Nanobody substitutions against a Marinomonas primoryensis protein

The target, possibly a single domain, is an NTF2 fold immunity protein domain-containing protein from Marinomonas primoryensis: MPKEEQHITRKMQYYLFQGIYSEYEEKTKELTTKADVCKKYLGGNKIHWNALPENVKEVLIDLTYRGDYTGSDDTRGNTRKVIVPSVYKDQQEGLKGDRSDFYRVMKNERLWKIKFGIDDNLHEKRTEKLE

The starting nanobody, numbered sequentially like the target, is: QVQLQESGGGLVQAGGSLRLSCAASGSIADMDALTWYRQAPGKQREWVATMTILGSLIYASSVEGRFTLSRDNAKNTVYLQMNSLKPEDTAVYYCNLVLGGDDYWGQGTQVTVSS

Backbone model:
Amino acid sequence: MPKEEQHITRKMQYYLFQGIYSEYEEKTKELTTKADVCKKYLGGNKIHWNALPENVKEVLIDLTYRGDYTGSDDTRGNTRKVIVPSVYKDQQEGLKGDRSDFYRVMKNERLWKIKFGIDDNLHEKRTEKLE
Amino acid sequence: QVQLQESGGGLVQAGGSLRLSCAASGSIADMDALTWYRQAPGKQREWVATMTILGSLIYASSVEGRFTLSRDNAKNTVYLQMNSLKPEDTAVYYCNLVLGGDDYWGQGTQVTVSS
């Protein structure tokens, strides 16, 4: 492809990436905080998405983008049963970093490396993001 | 595979107490979460309480202050102490264990609270 067409394509890819990120953020927010989710996993207690730490949001969005955070009871199971209560408790008590419930969930190698087959590099990047 | 058995249900008068047990056939020391649900006839299953991976305890607002979770890792058991019971607490109580991402359910235990 001509160099000018490659530059135009890269600018289009940048705009598509921004749109994709925003779409996955909205999906992740719904998976975590929508009223039916909070009823199902928290008995109606609420998570306030905008008040979550940015690093927590980024890890949740990455999980959603890669298909590791779903509400499906399929072969990978429903990770919201573990994640939603942990994120809620962290928000209520102001827990961050390696003291948080969510960090401990993300460190769980049996869950991520064994059941989900996540490689060491991705697992380390996710956990380091939360430190 | 892990088997779960709920026990401790029964008939109790309003204001009374019961302790439910959720006993696992294997170690629960490394559990991701343990949750009690309940389901009354004709109603959707309702979340009651969760013990998180750090052992943090979270309760539905309808039971907070009345119900208490605890665990005994040596017995592979989580307990739900239910105090000040009300007729509205009448339901089948189920425990759900997530261990290594695997999802295990018990068969349930009936709690009936009479006025």

All structures and effects on binding here are predictions, not measurements, and may be mistaken.

What happens when the binder takes A29S, Y59N and V98I together? A29 has no steady contact, Y59 hydrogen-bonds through its backbone to target N45, and V98 rests against target K81 and V82.

Result: The modelled interface improves, and this mutant becomes the template for further substitutions. Contacts at all three positions are unchanged. Elsewhere, binder Y37, W47 and A60 gain contacts while T50 loses one. No single substitution can take the credit.

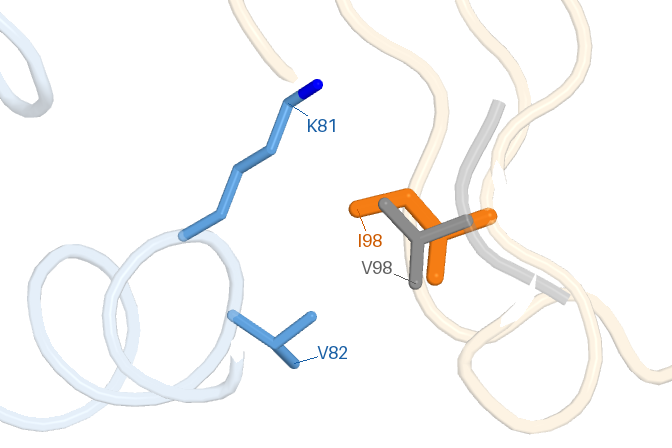
V98I beside target K81 and V82, with the old side chain gray, the new one orange and target residues blue. Here and below, any dashes link polar atoms that lie close in one sampled model; the text follows the consensus of the predictions, so the two can differ.

Binder L54, in CDR2, lies against target D101 and R104. How does L54Y fare?

Result: It is predicted to be strongly deleterious, leaving the binder without a reliable placement. The rigid ring may be too bulky here.

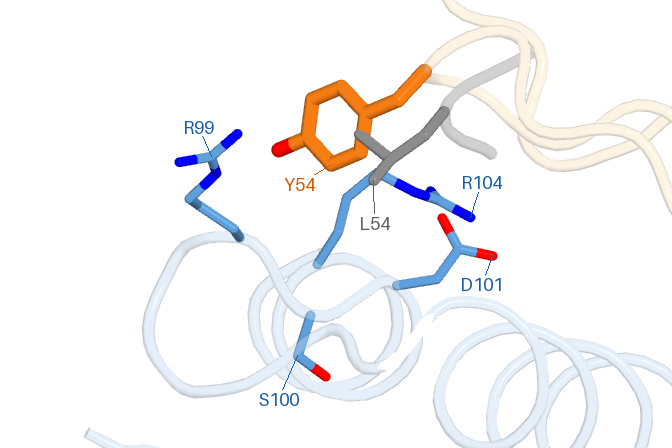
L54Y with target R99, S100, D101 and R104.

How about L54K, beside the same acidic D101 and basic R104 of the target?

Result: The modelled interface deteriorates sharply, and the pose becomes uncertain. Repulsion from target R104 may outweigh any attraction to D101.

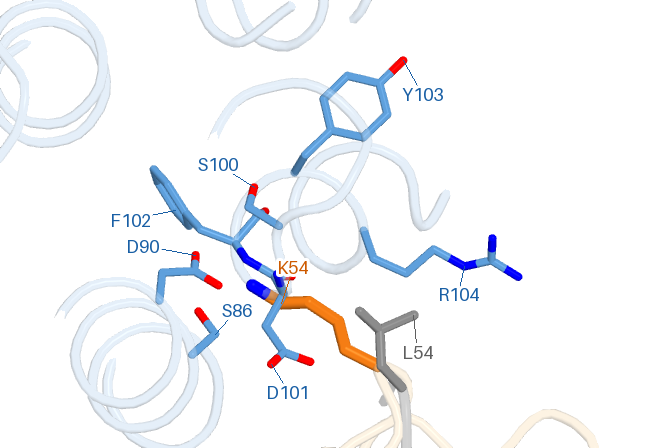
L54K laid onto the template's pose, near target S100, D101 and R104.

What does L54Q, a neutral amide, do against those two target residues?

Result: This substitution is predicted to be strongly beneficial and joins the template. Q54 touches the same pair, so contacts alone do not explain the gain. A flexible, uncharged polar side chain plausibly suits these charged neighbours.

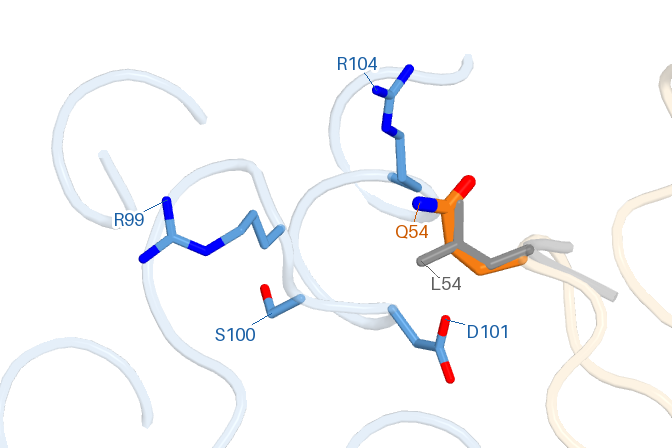
L54Q with target R99, S100, D101 and R104.

Binder N96, in CDR3, only grazes target K81. What follows from N96Y?

Result: The modelled interface deteriorates greatly. Y96 finds no steady partner, the pose shifts, and binder D103 loses its salt bridge to target K81. The ring probably does not fit the original arrangement.

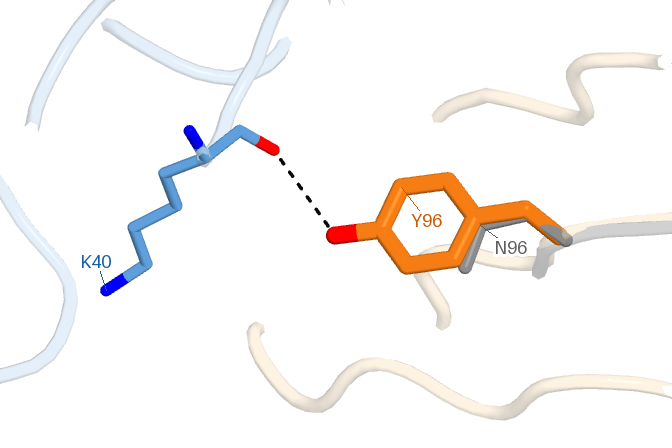
N96Y near target K40, with the old binder laid onto the new pose.

What is the effect of S56G with G101V? Binder S56 touches target K89 and hydrogen-bonds to D101, while binder G101 brushes target L111 and K115.

Result: The pair is predicted to be highly deleterious, with no dependable pose. Either losing the serine hydroxyl or crowding the CDR3 loop could be responsible.

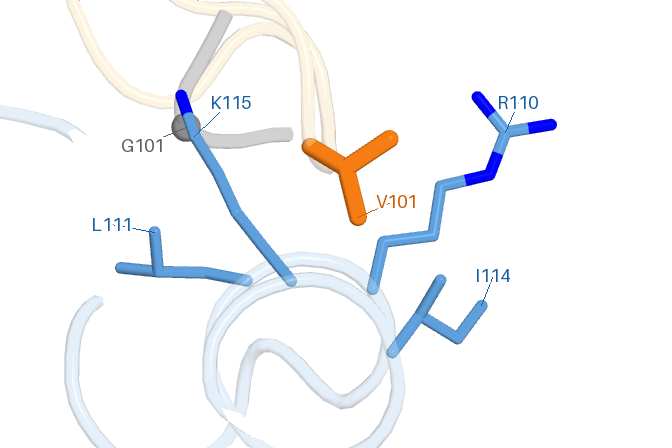
G101V with target R110, L111, I114 and K115.

In the template, binder D30 of CDR1 makes a salt bridge and a backbone hydrogen bond to target R110. What does D30L do?

Result: A large deterioration of the modelled interface follows. L30 has no steady contact, probably because a hydrocarbon side chain cannot replace the charge pairing with arginine.

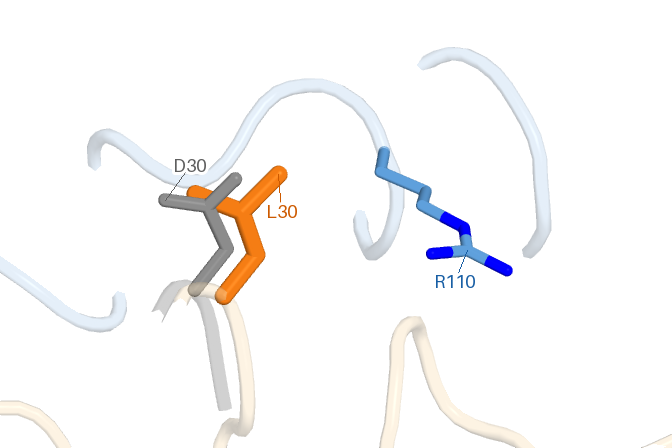
D30L and target R110.

Binder T52 hydrogen-bonds to target D101. How does T52H compare?

Result: It is predicted to be strongly deleterious, and the binder has no convincing placement. Histidine can also donate a hydrogen bond, but its ring may not fit where the small hydroxyl does.

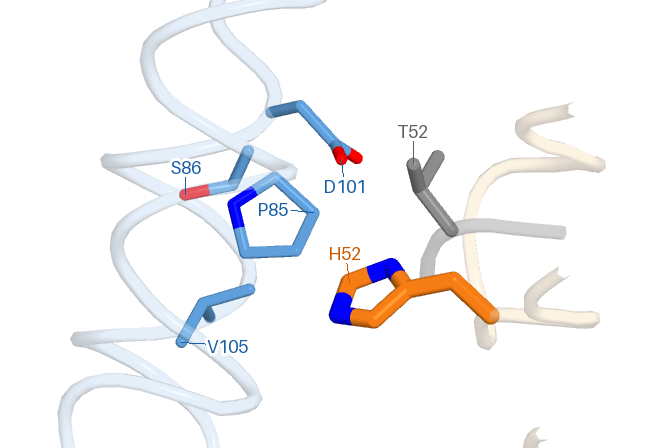
T52H among target P85, S86, D101 and V105.

What happens with D32I, I53L and Q54Y together? Binder D32 touches target V82 and hydrogen-bonds to N108. Binder I53 meets target D101, R104 and V105, and Q54 meets the first two.

Result: The modelled interface deteriorates severely, leaving no trustworthy pose. Tyrosine at 54 is already unfavorable alone, so this says little about the other two substitutions.

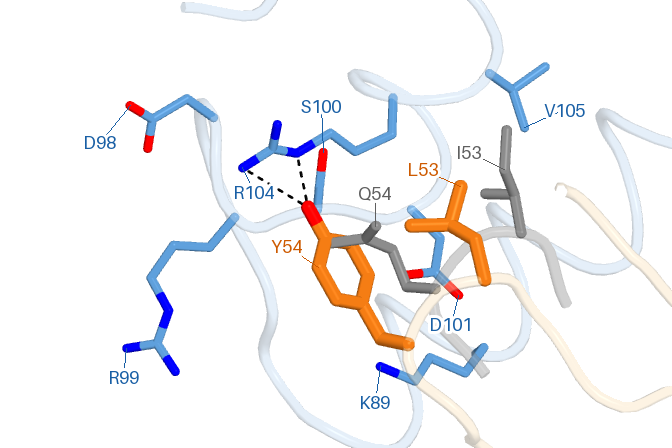
Q54Y and I53L near target D101, R104 and V105.

How does Q54G with G100K fare? Binder Q54 lies against target D101 and R104, and binder G100 lightly touches target R110, L111 and K115.

Result: This mutant is predicted to be strongly deleterious. G54 makes only a backbone hydrogen bond to target D101, K100 rests against target R110, and binder D32 loses contact with target V82. Removing the amide and placing lysine beside arginine could each be costly.

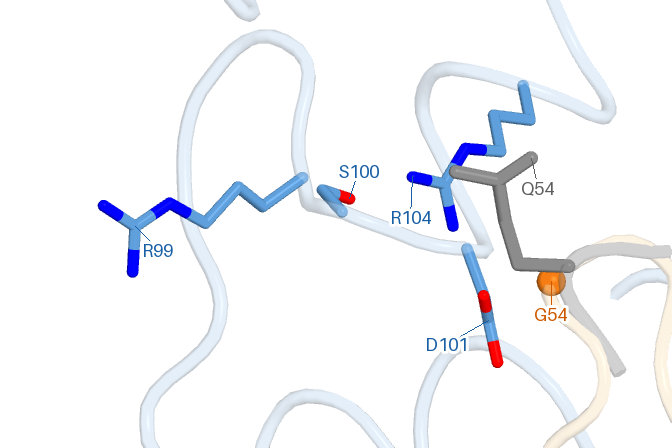
Q54G with target R99, S100, D101 and R104.

Binder I53 contacts target D101, R104 and V105, while binder I58 sits against target P85, Y88 and K89. What do I53L and I58V do together?

Result: The modelled interface deteriorates sharply, and the pose is unreliable. Both substitutions stay hydrophobic, which suggests that exact shape matters at one or both sites.

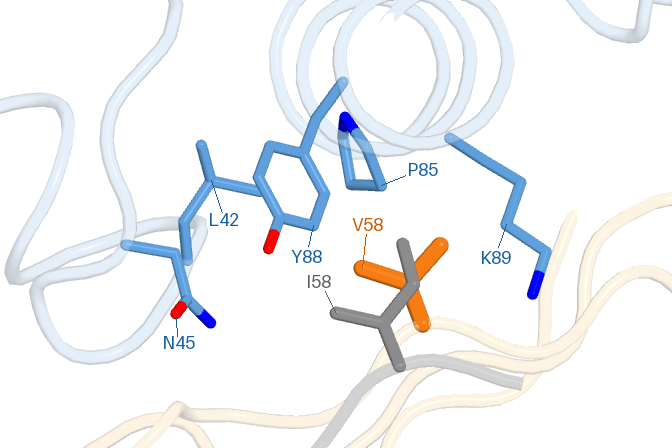
I58V near target P85, Y88 and K89.

What comes of L57R with I98T? Binder L57 hydrogen-bonds through its backbone to target K89, and binder I98 lies against target K81 and V82.

Result: The pair is predicted to be beneficial, and both enter the template. R57 keeps the backbone bond, while T98 still touches target V82 and now hydrogen-bonds to K81. Binder W47 and S61 gain contacts with target K40 and G43 respectively, though binder D32 leaves target V82. Threonine's methyl and hydroxyl may suit its mixed surroundings, but its effect cannot be separated from that of R57.

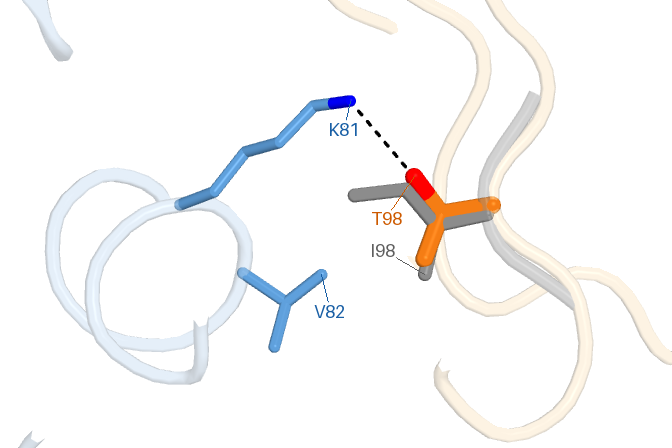
I98T with target K81 and V82.

Binder T35 makes only marginal contact with target K81. What does T35Y change?

Result: The modelled interface deteriorates greatly. Y35 presses against target K81 and hydrogen-bonds to its backbone, but binder W47 loses its contact with target K40 and its bond to Y41, and binder T50 leaves target P85. The ring may wedge the surfaces apart.

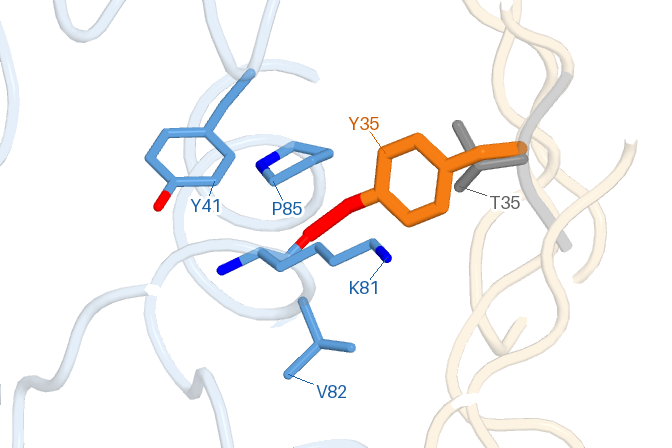
T35Y among target Y41, K81, V82 and P85.

How does I58M fare, where the binder's isoleucine meets target P85, Y88 and K89?

Result: The substitution is predicted to be highly deleterious, with no credible pose. Unbranched, flexible methionine probably fills this patch less well than isoleucine.

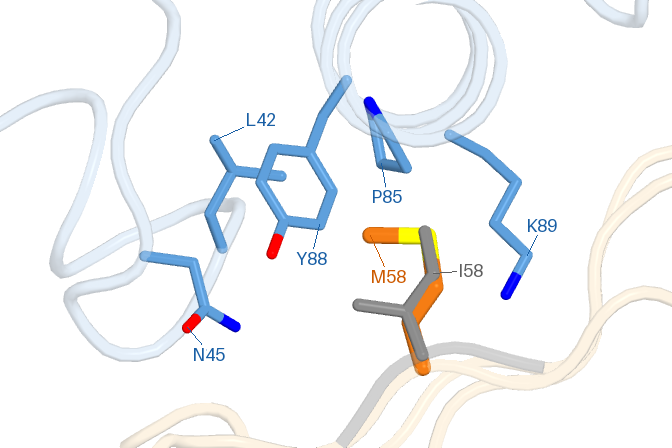
I58M near target P85, Y88 and K89.

What about I58F against that patch, together with S56N? Binder S56 touches target K89 and hydrogen-bonds to D101.

Result: The modelled interface deteriorates severely, and the binder's placement is uncertain. Both side chains grow, so crowding at either is plausible.

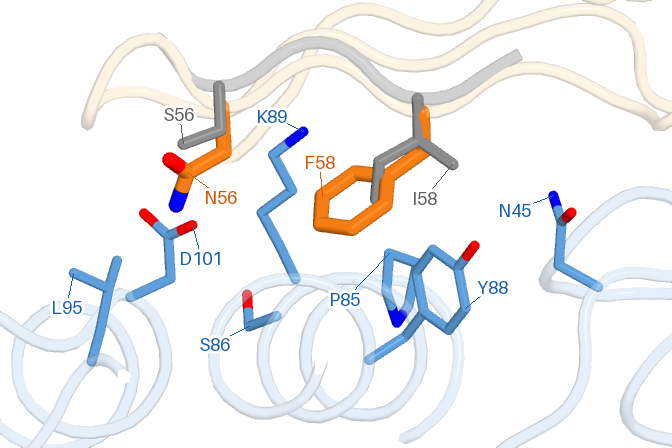
I58F and S56N laid onto the template's pose, near target P85, Y88, K89 and D101.

In the current template, binder Q54 touches target D101 and R104 and hydrogen-bonds to D101 and the backbone of R99 and S100. What does Q54L do?

Result: It is predicted to be deleterious. L54 still touches target D101 and R104 but makes none of the hydrogen bonds. Binder L99 gains contact with target R110, and W47 loses target K40. The lost bonds likely explain why glutamine outperforms leucine.

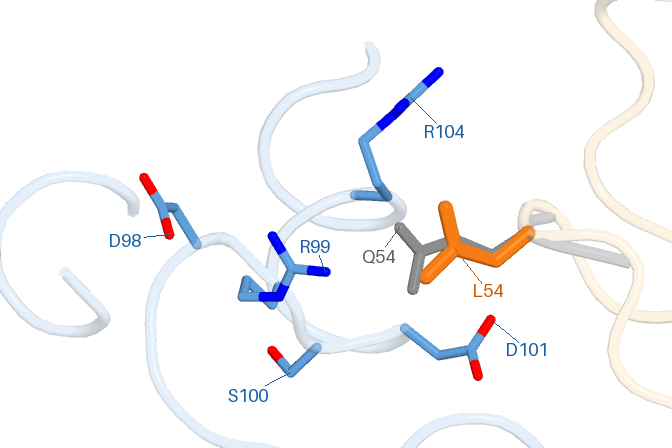
Q54L with target R99, S100, D101 and R104.

What is the effect of I53A, G100P and G101A together? Binder I53 rests against target R104 and V105. Both binder glycines skim target L111 and K115, with G100 also near target N108 and R110, and G101 near target R76 and G77.

Result: The modelled interface deteriorates sharply, without a reliable pose. Lost packing at 53 or a stiffer CDR3 could be the cause.

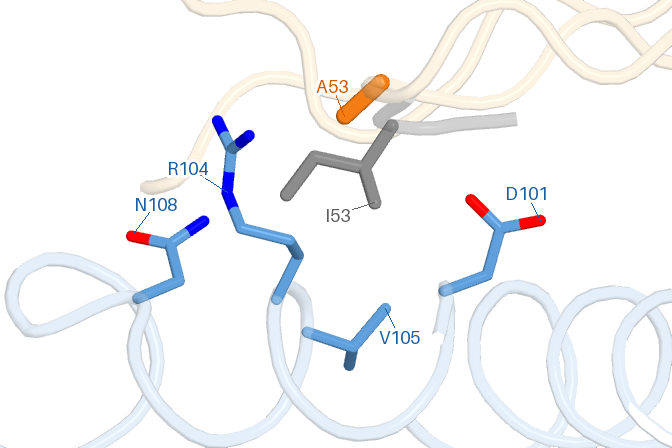
I53A laid onto the template's pose, with target D101, R104, V105 and N108.

The best design carries A29S, L54Q, L57R, Y59N and V98T, and its modelled interface is confident and greatly improved over the start: QVQLQESGGGLVQAGGSLRLSCAASGSISDMDALTWYRQAPGKQREWVATMTIQGSRINASSVEGRFTLSRDNAKNTVYLQMNSLKPEDTAVYYCNLTLGGDDYWGQGTQVTVSS

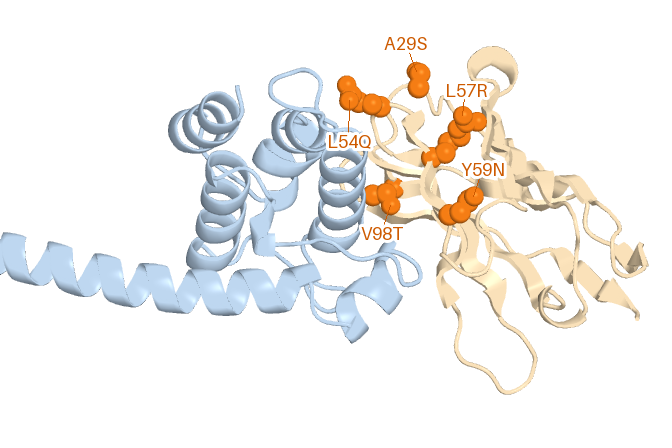
The final complex, with the target pale blue, the binder pale orange and side chains that differ from the start as orange spheres.

For this target, the predictions favor a closely fitted CDR2. Target D101 takes hydrogen bonds from binder T52, Q54 and S56. Position 54 does best with a neutral amide, ahead of leucine and far ahead of tyrosine or lysine. Isoleucine is favored at binder 58, against target P85, Y88 and K89, and appears to suit 53, against target R104 and V105, although 53 is never changed alone. Framework W47 adds an aromatic contact along target residues 40 to 43.

The target's basic residues favor acidic or small polar partners. Binder D102 pairs with target R110 and K115, while binder D103, N96 and T98 gather around target K81. Binder D32 hydrogen-bonds to target N108, and aspartate at binder 30 is strongly preferred to leucine.

The predictions argue against rings at binder 35, 52, 54 and 96, even where a ring adds a contact. More tentatively, they favor keeping the binder's glycines at 100 and 101, which are only tested alongside other substitutions.